# Fitting an antibody Fv to a DUF503 protein

A phenylalanine on a β-strand stands out in this site, which spans several strands and a neighbouring helix. The target is a DUF503 domain-containing protein from Natranaerovirga, possibly just one domain of it. All structures and binding effects here are computed, not measured.

Target sequence: MFVHYCNFSILIYDSFSLKDKRSVVKSIINKSKQKFNISISELNSLDIQNKADIGIACVGNTSIICEQTIQSFTTFVENNYNIDILRQDCQFAVLKS

Starting Fv: VH: QVQLVQSGAEVKKPGSSVKVSCKASGGTFNNYVISWVRQAPGQGLEWMGWIALLNGEPNYAQKFQGRVIITADESSNTAYMELNSLKSEDTAVYYCAKISLVYVKTRHWSATYALDIWGQGTMVTVSS VL: DIVLTQTPLSLPVSLGDQASISCRSSQSLLDSNGDSYLHWYLQKPGQSPKLLIYKVSNRFSGVPDRFSGSGSGTDFTLKISRVEAEDLGVYFCSQLTHDLISTFGAGTKLELK

Numbering runs sequentially along each chain. Binder residues are marked VH or VL, and unmarked ones belong to the target. Each trial modifies the reference, the best design so far, and is compared with it.

## 1. VH position 54

VH Leu54, in CDR-H2, grazes Ala93. How would you describe the impact of isoleucine in its place?

Negative, the prediction says. Isoleucine only brushes Leu95. VH Tyr113 gains a hydrogen bond to Glu67, but VL His98 loses its own, and the VH Glu57–Lys96 salt bridge goes. Branching next to the backbone may suit this loop poorly.

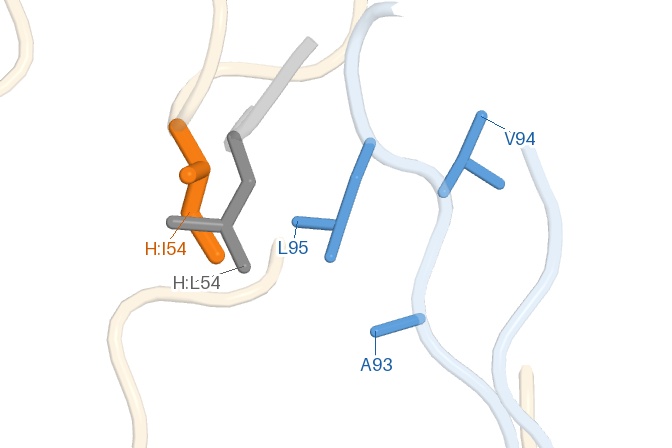
Isoleucine (orange) in place of VH Leu54 (gray), with target residues Ala93, Val94 and Leu95 (blue). Throughout, dashed lines are the polar contacts of just the one model drawn; the text goes by what most predictions agree on, which may be fewer bonds.

## 2. VH positions 109 and 110

In CDR-H3, VH Trp109 rests against Thr74 and Gln88 and makes a backbone hydrogen bond to Gln71, which VH Ser110 grazes. Should I expect tyrosine in place of VH Trp109, with threonine in place of VH Ser110, to change binding?

Yes, predicted binding is far worse. Tyrosine moves to His4, Glu67, Ile70 and Cys90, hydrogen-bonding to His4, while threonine finds no steady partner. The loop seems to settle differently, and either substitution could be responsible.

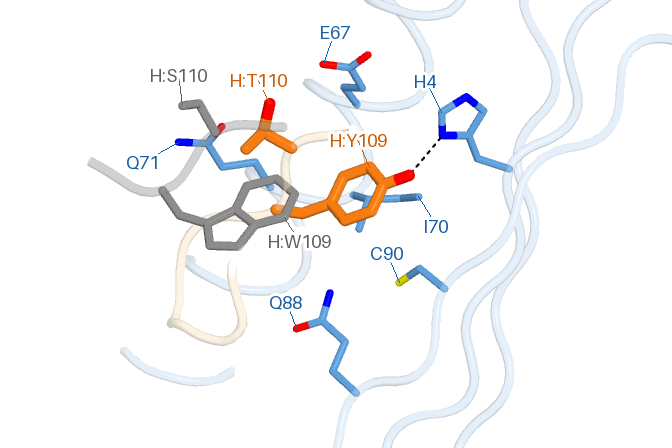
VH Tyr109 and Thr110 near His4, Glu67, Ile70, Gln71, Gln88 and Cys90, with the old binder laid onto the new pose.

## 3. VH position 103

VH Tyr103, in CDR-H3, lies against Gln88 and hydrogen-bonds to its backbone and to Asp89. Could you tell me whether glutamate in its place improves affinity?

No, predicted affinity drops sharply, and the binder cannot be placed reliably. Glutamate lacks the ring's packing surface and may also be repelled by Asp89.

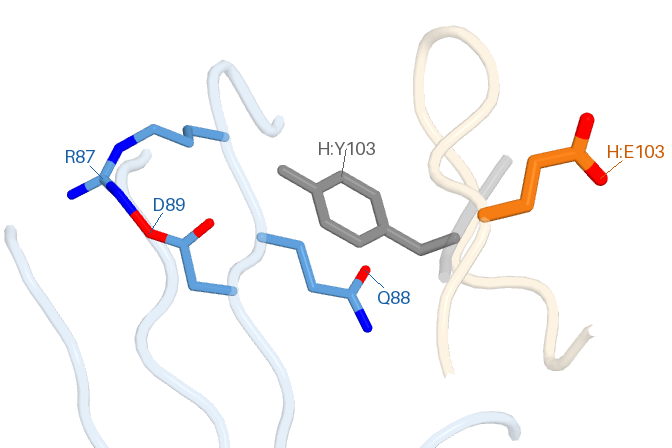
Glutamate in place of VH Tyr103, with Arg87, Gln88 and Asp89.

## 4. VH position 33

VH Val33, in CDR-H1, sits against Phe92. Does leucine in its place leave binding better or worse?

Worse, as modelled. Leucine reaches Val94 as well, and VH Asn31 and VH Tyr113 gain contacts, but VH Leu101 leaves Gln91 and the Lys96 salt bridge breaks. The longer side chain may nudge its neighbours out of position.

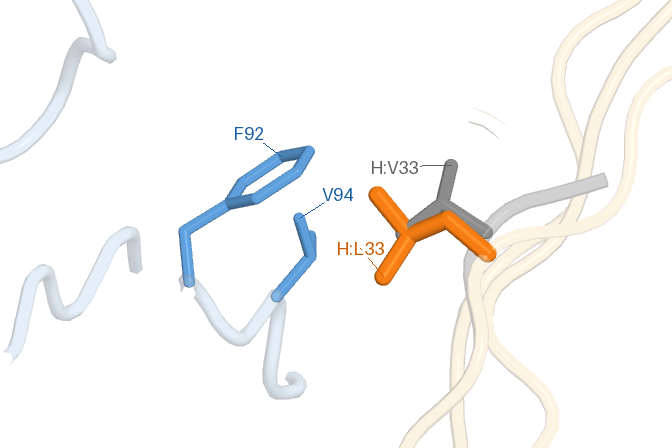
Leucine in place of VH Val33, with Phe92 and Val94.

## 5. VH positions 111 and 113

In CDR-H3, VH Ala111 skims Glu67, while VH Tyr113 hydrogen-bonds to His4 and Ser63 and leans on Ser63 and Phe92. Does tyrosine in place of VH Ala111, with leucine in place of VH Tyr113, bring stronger binding?

No, predicted binding weakens greatly, with no dependable pose. Leucine cannot make the hydroxyl's bonds, and the new tyrosine may crowd the helix; their effects cannot be separated.

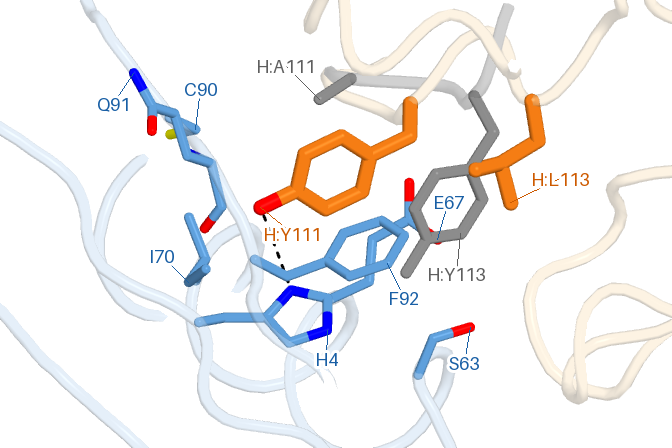
VH Tyr111 and Leu113, with His4, Ser63, Glu67, Ile70 and Cys90 to Phe92.

## 6. VH position 101

VH Leu101, in CDR-H3, nestles among His4, Cys90, Gln91 and Phe92. What is the impact of phenylalanine in its place?

Strongly negative, in the prediction. No convincing complex emerges, perhaps because a rigid ring is too bulky for this niche.

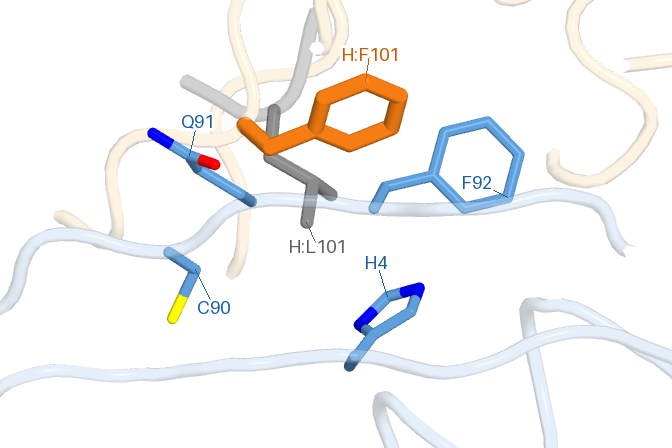
Phenylalanine in place of VH Leu101, with His4, Cys90, Gln91 and Phe92.

## 7. VH positions 29, 52 and 99

VH Phe29 grazes Gln91, VH Ala52 grazes Val94, and VH Ile99 presses on Phe92. Should I expect binding to change with tyrosine in place of VH Phe29, proline in place of VH Ala52 and glutamate in place of VH Ile99?

Yes, the computed change is much for the worse, and the pose becomes uncertain. Burying a charge against Phe92 is a plausible cause, but the other substitutions could contribute.

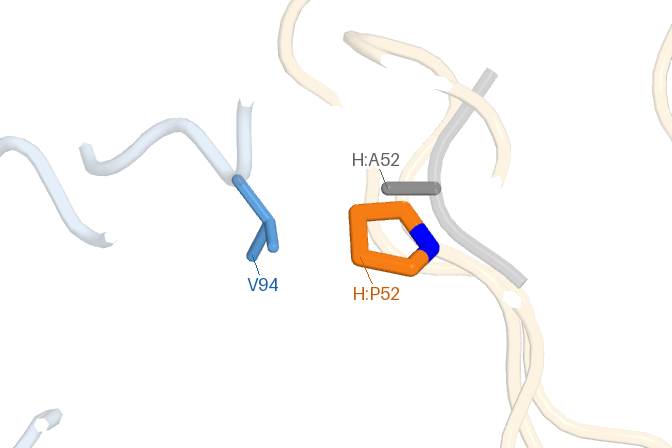
Proline in place of VH Ala52 near Val94, with the variant laid onto the earlier design's pose.

## 8. VH position 57 and VL position 58

VH Glu57, in CDR-H2, lies along Lys96 and forms a salt bridge with it; VL Asn58, in CDR-L2, has no steady target contact. Could you tell me whether alanine in place of VH Glu57, with phenylalanine in place of VL Asn58, improves affinity?

Yes, predicted affinity improves, and both enter the reference. Alanine hardly reaches Lys96 and phenylalanine makes no lasting contact, so the contacts leave the gain unexplained. Exposed salt bridges often contribute little, because water competes for both charges.

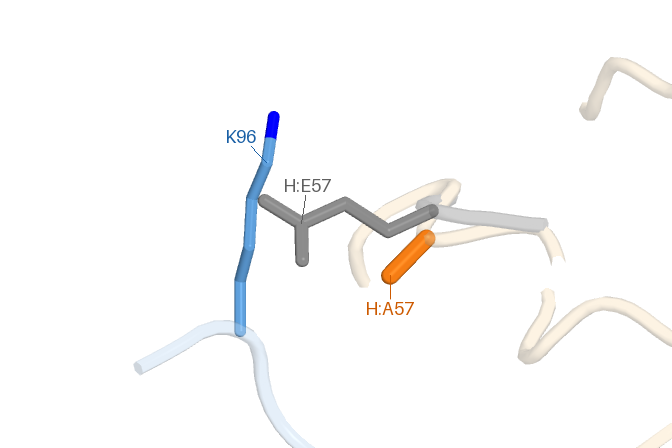
Alanine in place of VH Glu57, with Lys96.

## 9. VH position 54

In the reference, VH Leu54 now rests on Leu95. Is binding better or worse with phenylalanine in its place?

Better, by prediction, and the substitution is kept. The ring stays on Leu95, and VH Phe29 settles against Gln91. A broader hydrophobic face probably covers the target's leucine more fully.

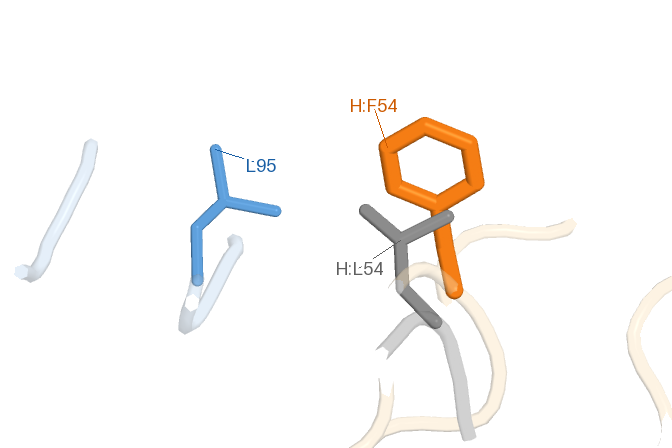
Phenylalanine in place of VH Leu54, with Leu95.

## 10. VL position 98

VL His98, in CDR-L3, touches Ile64 and hydrogen-bonds to Glu67. Does tyrosine in its place bring stronger binding?

No, modelled binding is far weaker. Tyrosine lies against Ser63, Ile64 and Glu67, with a backbone hydrogen bond to Ser63, but loses the bond to Glu67. CDR-H3 gains some contacts, yet VH Tyr103 leaves Ile70 and VH Trp109 leaves Thr74 and Glu78. The larger ring may shift the binder along the helix.

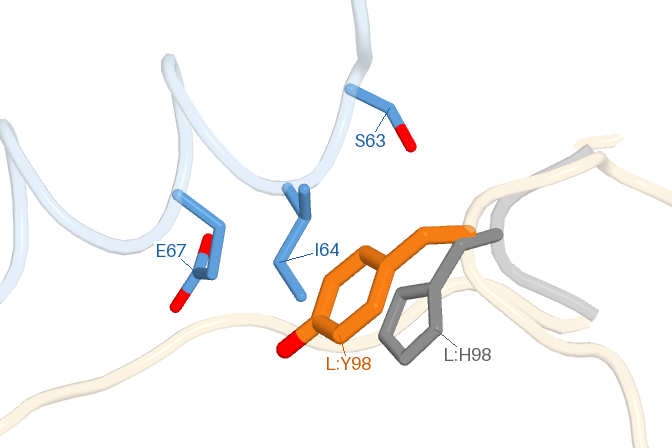
Tyrosine in place of VL His98, with Ser63, Ile64 and Glu67.

## 11. VH position 55

VH Asn55, in CDR-H2, now only brushes Leu95 and Lys96. How would you describe the impact of alanine in its place?

Negative, the calculation suggests. Alanine skims Val94, Leu95 and Lys96, and VH Asn31 loses a hydrogen bond to Tyr5. A small polar side chain may help hold this loop's shape.

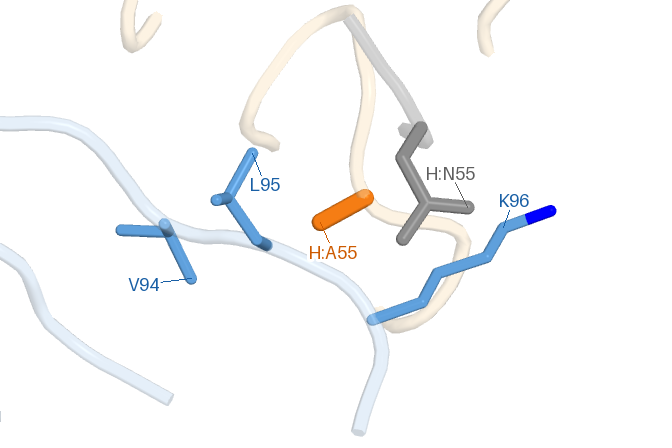
Alanine in place of VH Asn55, with Val94, Leu95 and Lys96.

## 12. VH positions 32, 55 and 114

VH Asn55 grazes Leu95 and Lys96, while VH Tyr32 and VH Ala114 have no steady target contact. Should I expect binding to change with histidine in place of VH Tyr32, aspartate in place of VH Asn55 and tyrosine in place of VH Ala114?

Yes, predicted binding changes for the better, and all three are carried forward. Aspartate fits against Leu95 and Lys96 and hydrogen-bonds to the Lys96 backbone; the other two still lack steady partners. Its negative charge may suit the nearby lysine, but the credit belongs to the group.

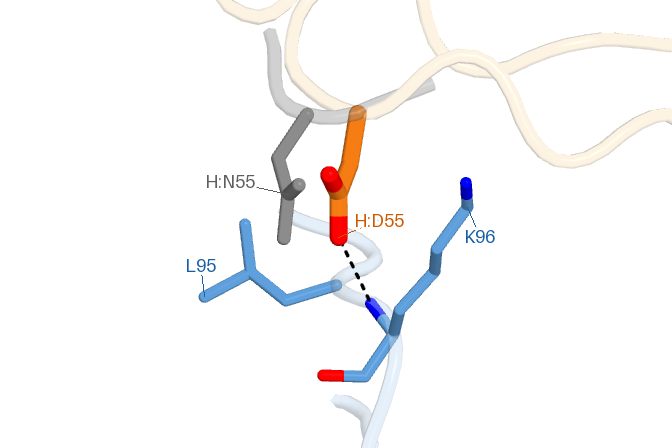
Aspartate in place of VH Asn55, with Leu95 and Lys96.

## 13. VH position 103 and VL position 100

VH Tyr103 now sits among His4, Cys6, Ile70, Gln88 and Cys90, hydrogen-bonding to His4 and, through its backbone, to Gln88. VL Leu100, in CDR-L3, touches Phe2 and Phe92. Could you tell me whether leucine in place of VH Tyr103, with proline in place of VL Leu100, improves affinity?

No, computed affinity falls steeply. Leucine reaches Phe8 but gives up His4 and Cys6, proline loses Phe2, and VH Asn31 loses its hydrogen bonds. New CDR-H3 contacts with the helix apparently cannot compensate. Either substitution may be to blame.

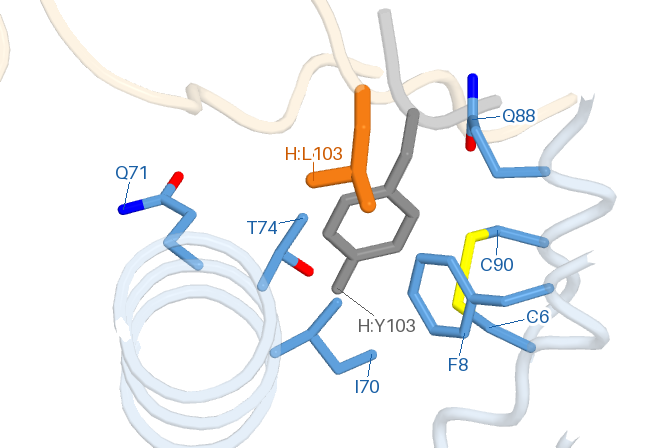
Leucine in place of VH Tyr103, with Cys6, Phe8, Ile70, Gln71, Thr74, Gln88 and Cys90.

## 14. VH position 102

VH Val102, in CDR-H3, just reaches Gln88. Is binding better or worse with alanine in its place?

Neither; predicted binding is about equal, so the reference keeps valine. Alanine also grazes Gln88, while VH Tyr103 gains Glu67 and VH Phe29 leaves Gln91. This side chain probably contributes little.

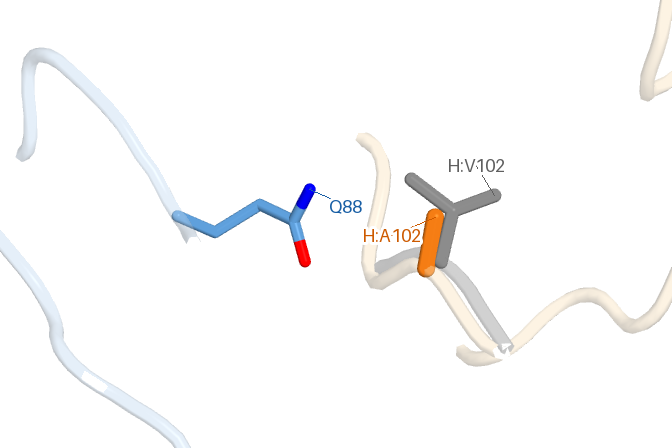
Alanine in place of VH Val102, with Gln88.

## 15. VH position 103

VH Tyr103 occupies the pocket between strands and helix, bonded to His4. Does histidine in its place bring stronger binding?

No, binding is expected to weaken greatly. Histidine touches Gln88 and Cys90 and hydrogen-bonds to Gln88, but misses His4, Cys6 and Ile70, and contacts in CDR-H1 and CDR-H2 loosen. Like glutamate and leucine, it seems unable to match tyrosine's long, hydroxyl-tipped ring.

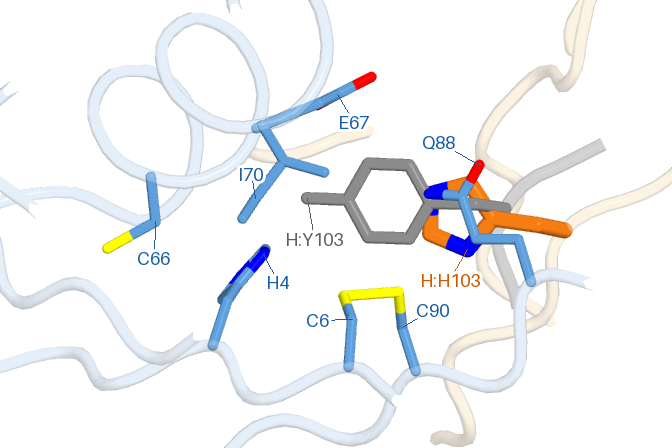
Histidine in place of VH Tyr103, with His4, Cys6, Cys66, Glu67, Ile70, Gln88 and Cys90.

## What the target wants

The best design comes from trial 12 and carries VH His32, Phe54, Asp55, Ala57 and Tyr114, plus VL Phe58. It is predicted to bind far better than the start, with a confidently modelled interface.

Final Fv: VH: QVQLVQSGAEVKKPGSSVKVSCKASGGTFNNHVISWVRQAPGQGLEWMGWIALFDGAPNYAQKFQGRVIITADESSNTAYMELNSLKSEDTAVYYCAKISLVYVKTRHWSATYYLDIWGQGTMVTVSS VL: DIVLTQTPLSLPVSLGDQASISCRSSQSLLDSNGDSYLHWYLQKPGQSPKLLIYKVSFRFSGVPDRFSGSGSGTDFTLKISRVEAEDLGVYFCSQLTHDLISTFGAGTKLELK

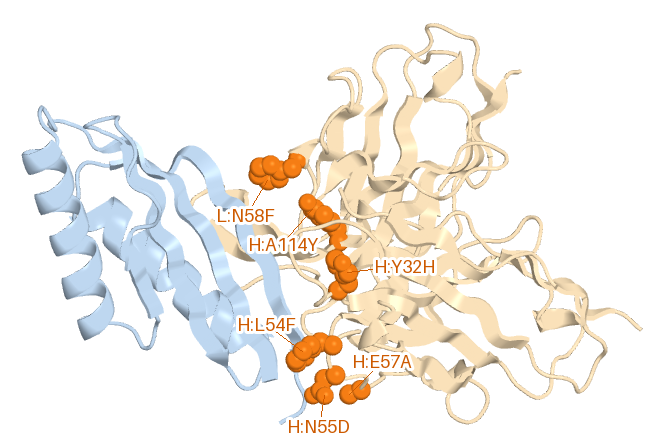
The final complex, with the target pale blue, the binder pale orange and side chains that differ from the start as orange spheres.

The predictions favor a snug hydrophobic collar around Phe92, formed by VH Val33, Ile99, Leu101 and Tyr113 and VL Leu100. They favor tyrosine at VH 103, filling the pocket and bonding to His4, and histidine at VL 98, bonding to Glu67. VH Trp109 against the helix and the hydrogen bonds of VH Tyr113 look worth keeping, though each was changed only alongside another substitution.

At the site's edge, the predictions favor an aromatic ring at VH 54 over Leu95 and a small polar residue at VH 55 beside Lys96, whose salt bridge with VH 57 appears dispensable. They argue against extra bulk at VH 33, VH 101 or VL 98, isoleucine at VH 54, and shorter or acidic side chains at VH 103.